Mutating a nanobody against an ImmA/IrrE family metallo-endopeptidase

The target, an ImmA/IrrE family metallo-endopeptidase from Xanthomonadaceae: MSTPEALLRSLGIDSPAGIDLETIAWTCGLDVRYSPLNGCDARIVGMGDRGVLTVNSAQGLARQRFSLAHELGHWQLHRGRLMLCRAEEIEGSVSEARGLEVDADHFAAALLMPRFLFEPAAAALNGRPPWAMAESLAGQFQTSLLATALRMIALDIWSGWLVCHTRTGRPFAFKAPAAEDLGRPPIAVDYRSGAFDIVHAGVEGVVSRQLAGDAWFAGAQRRIAIEHSRAYPPDRALTFVRLA

The starting nanobody, numbered sequentially like the target: QVQLQESGGGLVQAGGSLRLSCAASGNVDSIVATGWYRQAPGKERELVASIDDDGITRYADSVKGRFTISRDNAKNTVYLQMNSLKPEDTAVYYCAAYTDDPDIANELWYRWDVYWGQGTQVTVSS

Structure prediction before any mutation:
């Protein structure tokens, strides 16, 4: 069983445009089909080392690509375990089921945005604001803006955090591996942040600020936080943040 | 798995004070932060104050210096002391509790679930 990057290299894929998910899935034993699905993004029906991967055609292209790559991750890593549509979970196994979903998300991210292609593409954009970089990379790799931003964190392209604040939904924070461990960012958005203006005052677009560091990290009042917040519907603010 | 009960709302004259309470039950040990939100008629719900499990408090600019959030861990209750009330403070006030997602076993990720109370009406008359 190959890692996503090893799989891509074995197929001679050397550009983002060359990432042909249908062909990649075929080499892994999956025939890909597209059709409307009710209640899920994708599914696999398989026996042994063969299967049919059906992708919900009612999704946008980036979401279809991610759903395909995610299910391929399950096929490669979890074959013979749990093959459920994302909209349903197995009772009594929620903890293990979520761990399997994390593995599949990692597989999908690495397949769609492999380090050996993503890092050089990001380096070519060096010096641009992080949201401008994310938009360019999302276009090149045909991934959502959020998935692209998360990959920038995962690969230390932004050596800080991506934080999601929302009025009523589920907030999150994701730390770059090389970023300083400063503890949990605030769950409730600080009023000094551009993210507050986006979530609570309806500000659109991108708001960039330099703030006292304690707006983001306890005890960091003598340091400067650099933040780039953007509106991300519905009702979310996504912030790249780091200490200067 | 967390239930919240707000109390302490009511009618008060401008310049007056009220103390709201948010009592938590159920899996209260999982709560890592609590916030008070408010929603005036025709407006979106907005954060008023929050307190995390480290005791760090944060306030909306419009209430800073007038409102104080505090916590009584023995009672699993968070309070919002509202002083110098203005007609603009008239709203339904909601308590929200944030819990860690136990399925995330990765020190790089923080994901939270949110639980809401039913709300309590605060009306400030001129």
């Amino acid at each position: 069983m190959s890692t996503p990057e090893a799989l891509l290299r074995s197929l001679g894929i050397d550009s983002p445009a060359g990432i042909d998910l249908e062909t990649i899935a075929w080499t892994c034993g999956l025939d890909v089909r597209y059709s409307p699905l009710n209640g899920c993004d994708a599914r696999i029906v398989g026996m042994g080392d063969r299967g049919v991967l059906t992708v919900n055609s009612a999704q946008g292209l980036a979401r279809q690509r991610f759903s395909l790559a995610h299910e391929l991750g399950h096929w490669q890593l979890h074959r013979g375990r749990l093959m459920l549509c994302r909209a349903e979970e197995i009772e009594g196994s929620v903890s293990e089921a979520r761990g399997l979903e994390v593995d599949a998300d990692h597989f999908a991210a690495a397949l769609l945005m492999p380090r050996f292609l993503f890092e050089p593409a990001a380096a070519a954009l060096n010096g641009r604001p992080p949201w401008a970089m994310a938009e360019s990379l999302a276009g090149q790799f045909q991934t959502s803006l959020l998935a692209t931003a998360l990959r920038m964190i995962a690969l230390d392209i932004w050596s800080g955090w991506l934080v999601c604040h929302t009025r009523t939904g589920r907030p999150f924070a994701f730390k770059a591996p090389a970023a300083e461990d400063l503890g949990r960012p605030p769950i409730a958005v600080d009023y000094r942040s551009g993210a507050f203006d986006i979530v609570h005052a309806g500000v659109e677009g991108v708001v960039s600020r330099q703030l006292a560091g304690d707006a983001w990290f306890a005890g960091a009042q003598r340091r400067i936080a650099i933040e780039h917040s953007r509106a991300y519907p519905p009702d979310r603010a996504l912030t790249f943040v780091r200490l200067a | 798995q967390v239930q919240l009960q707000e109390s302490g709302g009511g009618l008060v004259q401008a310049g007056g004070s009220l103390r709201l309470s948010c009592a938590a039950s159920g899996n209260v040990d999982s709560i890592v932060a609590t916030g008070w939100y408010r929603q005036a008629p025709g407006k979106e719900r907005e954060l008023v104050a929050s307190i995390d499990d480290d005791g760090i408090t944060r306030y909306a600019d419009s209430v800073k210096g007038r409102f104080t959030i505090s916590r009584d861990n023995a009672k699993n209750t968070v309070y919002l002391q509202m002083n110098s009330l203005k007609p603009e403070d008239t709203a339904v006030y909601y308590c929200a509790a944030y819990t860690d997602d136990p399925d995330i076993a990765n020190e790089l990720w923080y994901r939270w679930d949110v639980y809401w109370g039913q709300g309590t009406q605060v009306t400030v008359s001129s």

Every structure and outcome here is a computer prediction, not a laboratory measurement.

Before D103->Q/Y110->G/D113->S goes on the order sheet, is it predicted to hurt binding relative to the starting nanobody, our first baseline? Yes, badly. In the binder's CDR3, D103 rests against target R98, D113 forms a salt bridge with target R170, and Y110 lies against target W161, A173 and R184, with a backbone hydrogen bond to A173. The design cannot be placed reliably on the target. Losing both acids and an aromatic ring probably removes too much support, though their shares cannot be separated.

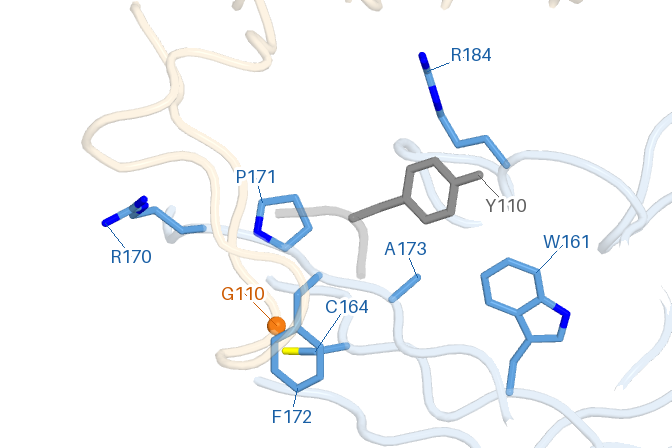
Y110->G on the baseline's pose near target W161, A173 and R184, with the old side chain gray, the new residue orange and the target blue. Dashes in these pictures mark polar contacts in a single prediction; the text goes by what most predictions agree on, which may be fewer bonds.

Claim: I56->T/E107->R/L108->Y binds better than the baseline. Agree or disagree? Disagree; the prediction is about equal. Binder Y108 keeps the leucine's contacts with target F174 and P177 and its backbone hydrogen bond to K175, but no longer packs against K175. In CDR2, T56 gives up a faint touch on target A218, while CDR3's R107 gains one on K175. These modest changes may offset each other, and the baseline stays.

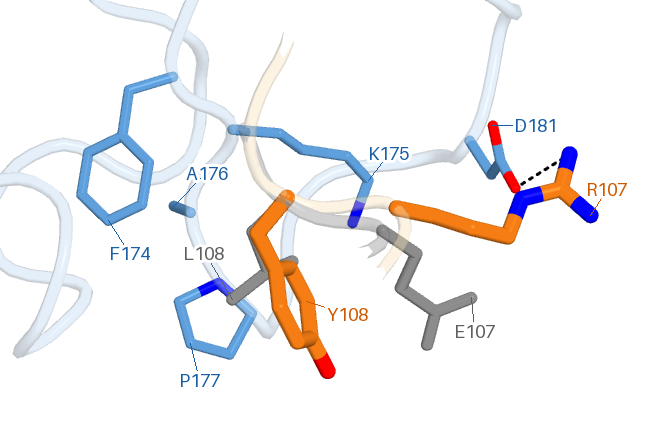
L108->Y/E107->R beside target F174, K175 and P177.

How would binding shift if the binder took on A33->E/I104->V/L108->W? It is predicted to strengthen greatly. In CDR1, A33 only leans on target I187. Glutamate keeps that contact and adds a salt bridge to target R184 and a hydrogen bond to the A188 backbone. Binder W108 retains target F174 and the K175 backbone bond but leaves P177, and V104 loses a marginal contact with target V102. Binder V32 and R58 also gain hydrogen bonds. Pairing an acid with arginine is the most plausible source of the gain, but no design isolates it. All three mutations enter the baseline.

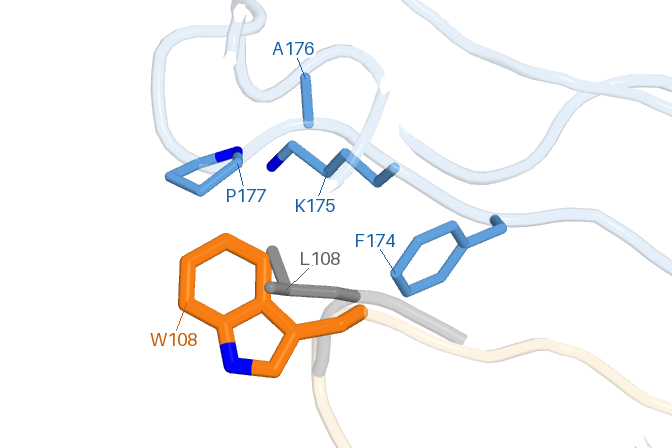
L108->W beside target F174, K175 and P177.

Is the Y59->W design worse at binding than the baseline? No, it is predicted to be better. Either ring at this CDR2 position only grazes target Y191. The neighboring binder R58 now packs against target D190, so the effect may be indirect, but the contacts offer no firm explanation. W59 is carried forward.

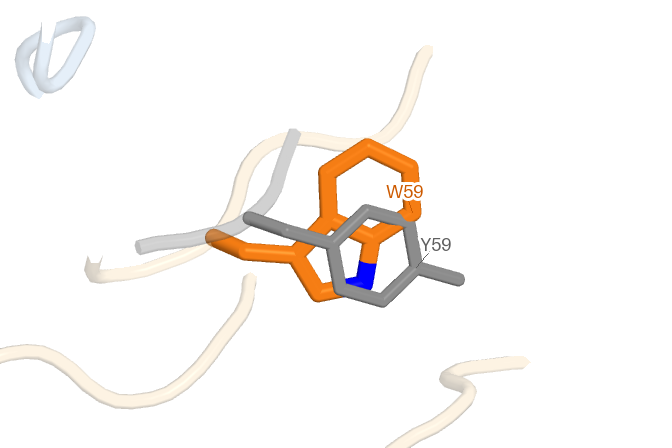
Y59->W, with no target residue close enough to be drawn.

Is binding increased, decreased or unchanged by D52->E/Y98->K/D113->N? Sharply decreased, in the prediction. Binder Y98 in CDR3 sits against target P171 and I187, a nonpolar patch that probably suits a ring better than a charged lysine. Asparagine at 113 cannot form the salt bridge to target R170, while D52 in CDR2 has only a glancing contact with target R184 to lose. No credible complex emerges, and the baseline stands.

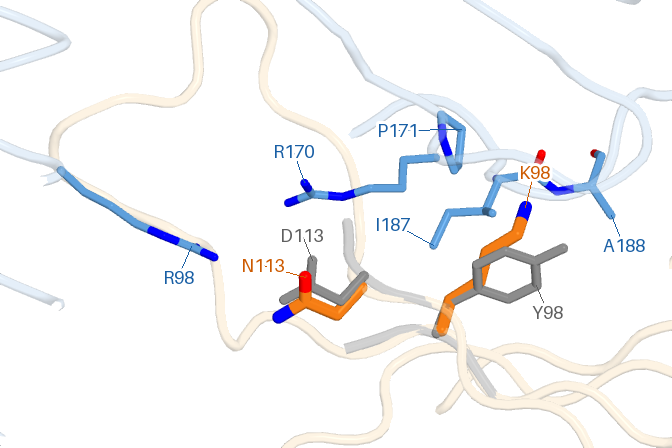
Y98->K/D113->N on the baseline's pose, near target R170, P171 and I187.

Before we order E33->L/Y110->N/V114->I, should we expect it to hurt binding? Yes, predicted binding suffers severely. Leucine cannot reproduce binder E33's salt bridge to target R184 or its side-chain hydrogen bonds, and asparagine offers much less surface than Y110 to target W161 and R184. Binder V114 only brushes target T168 and G169, making it the least likely culprit. The new design has no dependable placement to inspect and is dropped.

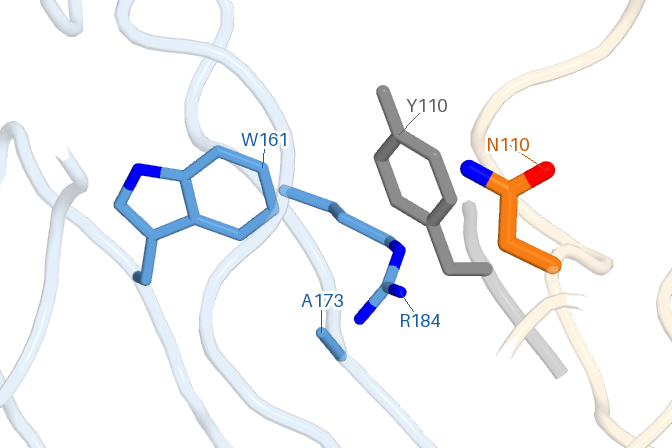
Y110->N on the baseline's pose, near target W161, A173 and R184.

Claim: E33->S/R58->K/W112->I is a better binder than the baseline. Agree or disagree? Disagree; it is predicted to bind far worse. Binder W112 in CDR3 spans target P171, F172, A173, R184 and I187, more than isoleucine is likely to cover. Serine removes the charge facing target R184. Lysine keeps the charge that binder R58 offers target D190, but may miss its hydrogen bond to the D214 backbone. The design finds no convincing position on the target and is set aside.

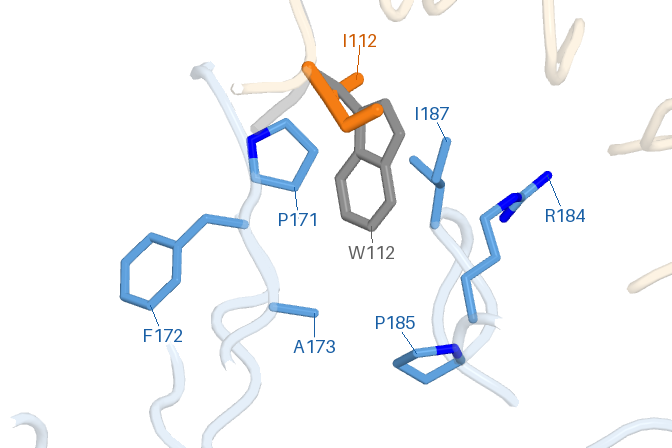
W112->I on the baseline's pose, near target P171, F172, A173, R184 and I187.

How would binding shift with D52->T alone? It would likely weaken, according to the prediction. Binder D52 skims target R184, and threonine skims both R184 and P186, so the contacts explain little. Losing a negative charge near the arginine may cost some attraction. The baseline keeps D52.

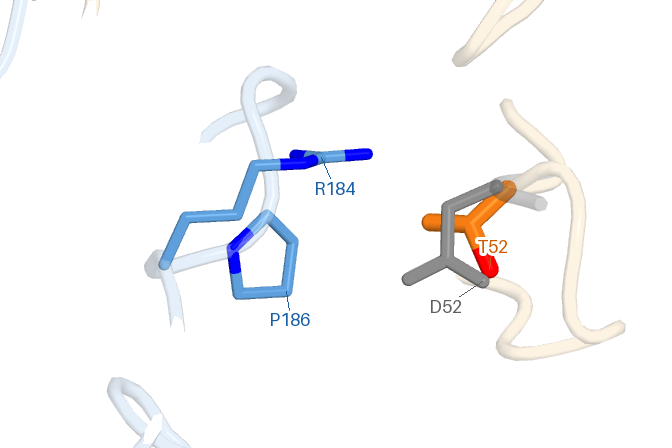
D52->T beside target R184 and P186.

Is Y110->T/R111->W/D113->S worse at binding than the baseline? Yes, far worse by prediction. Binder R111 has only slight contact with target P171 and F172, but the other mutations again remove the ring against target W161 and the acid paired with R170. Whatever tryptophan might add does not compensate, and the complex cannot be modelled with confidence. The baseline is retained.

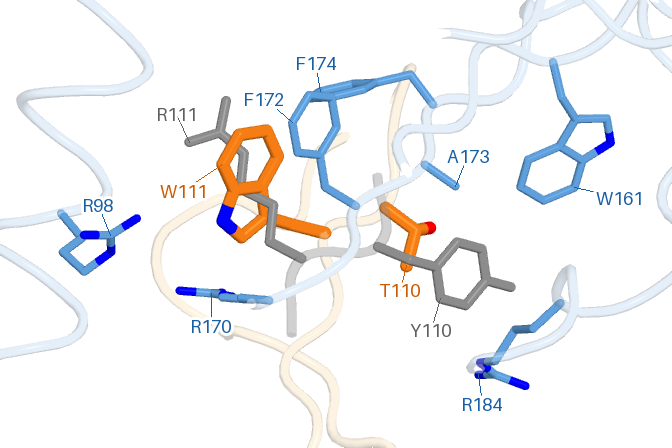
R111->W/Y110->T near target W161, R170, F172 and R184.

Does R58->W/D103->L/R111->Y leave binding increased, decreased or unchanged? The computed binding is greatly decreased. Binder W58 still lies against target P186 and D190, but loses the D190 salt bridge and the hydrogen bond to D214. Likewise, binder L103 touches target R98 without the aspartate's salt bridge or its hydrogen bond to S95. Binder Y111 gains packing on target F172, while framework residues R45, L47 and K64 lose contacts. Nonpolar bulk appears to be a poor substitute for these charge pairs, and the design is discarded.

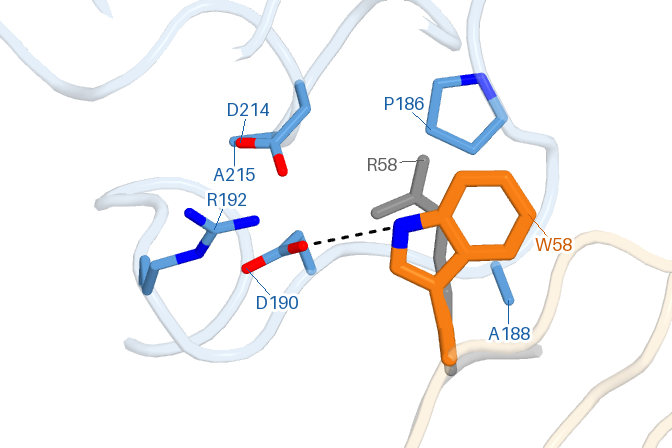
R58->W beside target P186, D190 and D214.

If P102->L goes on the order sheet, will binding suffer? No, it is predicted to be essentially neutral. Neither proline nor leucine at this CDR3 position holds a lasting contact with the target. Binder R58 loses its packing against target D190 at no evident cost. The baseline keeps P102.

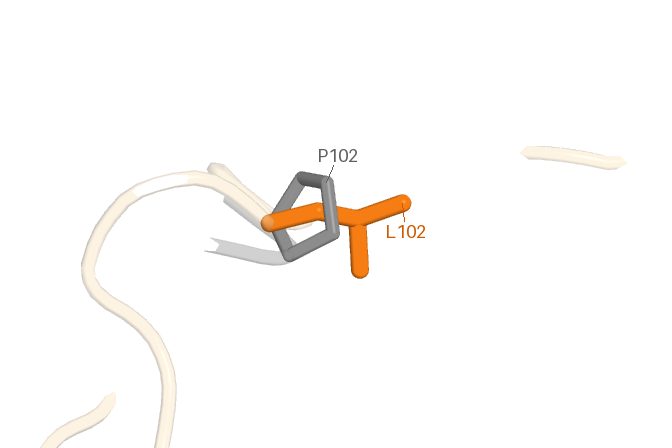
P102->L, with no target residue within drawing range.

Claim: S50->G/D52->T/W109->L outperforms the baseline. Agree or disagree? Agree, predicted binding is better. In CDR3, L109 keeps the tryptophan's contacts with target F172 and F174 while giving up L150. In CDR2, G50 grazes target A188 as serine did, and T52 now settles against P186. Binder E33 and I56 also gain packing on P186, and L47 on target V189, although binder D101 loses its salt bridge to target R98. Since D52->T alone is unfavorable, its companions seem to offset it or let this region fit more closely. All three join the baseline.

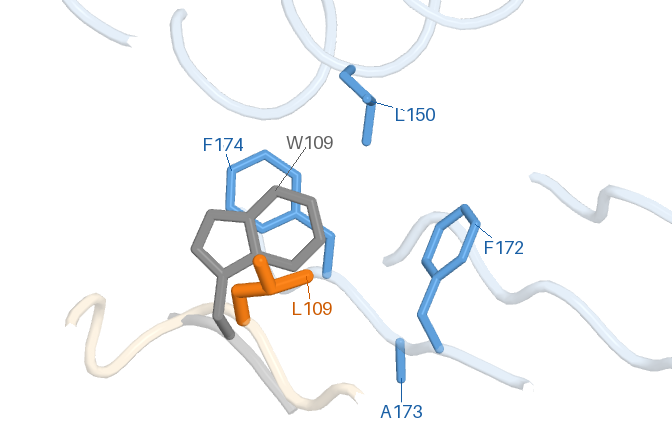
W109->L beside target L150, F172 and F174.

How would Y98->A/D113->Y/V114->S shift binding? It is expected to weaken drastically. Alanine at binder position 98 is probably too short to cover target P171 and I187, and tyrosine at 113 has no charge to pair with target R170. Binder V114 has only marginal contacts to lose. No trustworthy binding arrangement results, so the baseline is unchanged.

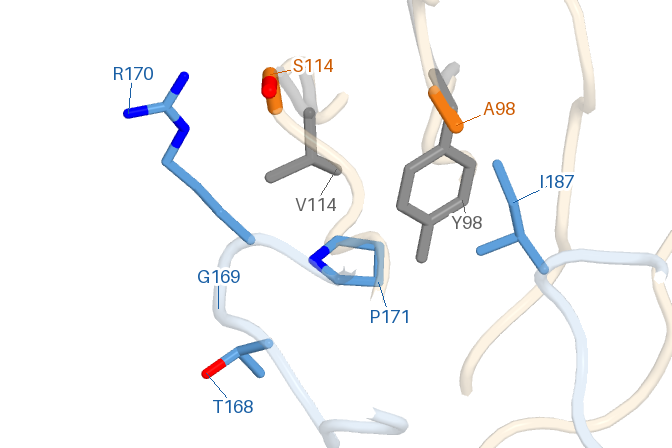
V114->S/Y98->A on the baseline's pose, near target T168, G169, P171 and I187.

Is W112->I on its own worse than the baseline? Yes, predicted binding is much worse. Isoleucine still reaches target P171 and I187, but loses F172, A173, R184 and the backbone hydrogen bond to P171. Binder V32 also loses its hydrogen bond to target R184, and binder D101 switches from target R170 to R98. This single mutation suggests that hydrophobicity is not enough here: the broad, flat ring seems to brace the surrounding interface. W112 stays.

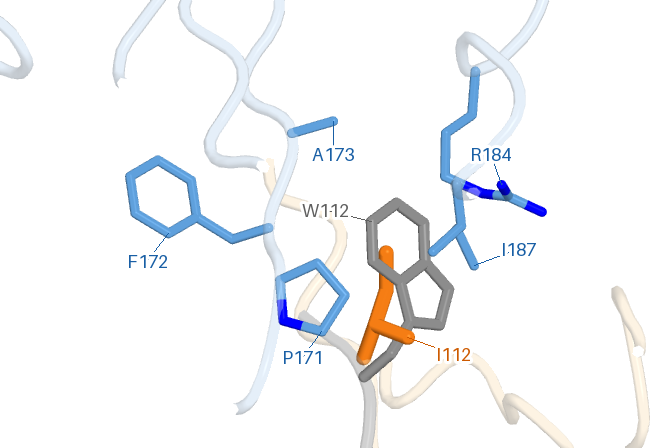
W112->I beside target P171, F172, A173, R184 and I187.

How would you classify binding after Y98->S/D103->H/Y110->L: increased, decreased or unchanged? Heavily decreased, as modelled. The binder gives up the ring against target P171 and I187, the acid paired with target R98, and the ring against target W161 and R184. Smaller side chains and a mostly neutral histidine probably cannot replace them, and no reliable complex forms in the prediction. None is kept.

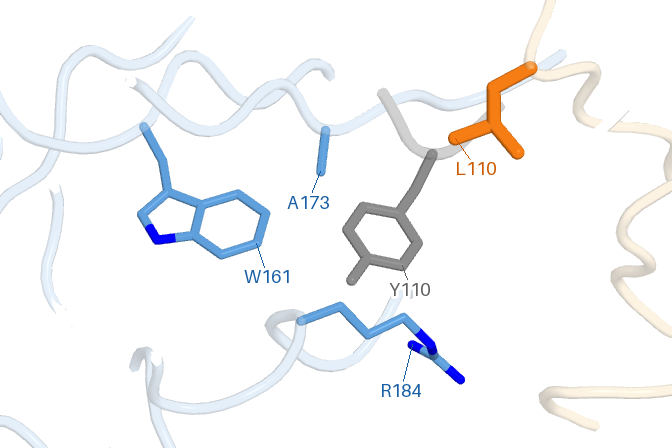
Y110->L on the baseline's pose, near target W161, A173 and R184.

The best design overall carries A33->E/S50->G/D52->T/Y59->W/I104->V/L108->W/W109->L. It has a confidently modelled interface and is predicted to bind far better than the start.

Its sequence: QVQLQESGGGLVQAGGSLRLSCAASGNVDSIVETGWYRQAPGKERELVAGITDDGITRWADSVKGRFTISRDNAKNTVYLQMNSLKPEDTAVYYCAAYTDDPDVANEWLYRWDVYWGQGTQVTVSS

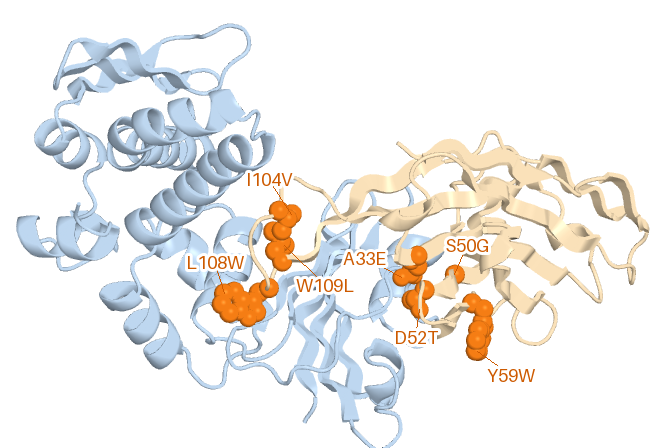
The whole final complex, with the target pale blue, the binder pale orange and the side chains that differ from the start as orange spheres.

The predictions favor a binder whose CDR3 makes backbone hydrogen bonds to target P171, A173 and K175 and covers the nearby surface with aromatic rings. The evidence is clearest for tryptophan at binder position 112. Tyrosines at 98 and 110 also appear important, although they are only replaced in combination with other mutations. Binder positions 108 and 109 accept more than one large hydrophobic side chain against target F174, tryptophan is preferred to tyrosine at 59, and 102 tolerates leucine.

Around this core, the predictions favor complementary charges: binder E33 for target R184, D103 for R98, D113 for R170, and R58 for D190, again on the evidence of combined mutations. They argue against shrinking the central rings, neutralizing those charge pairs, or introducing threonine at binder position 52 without its accompanying mutations.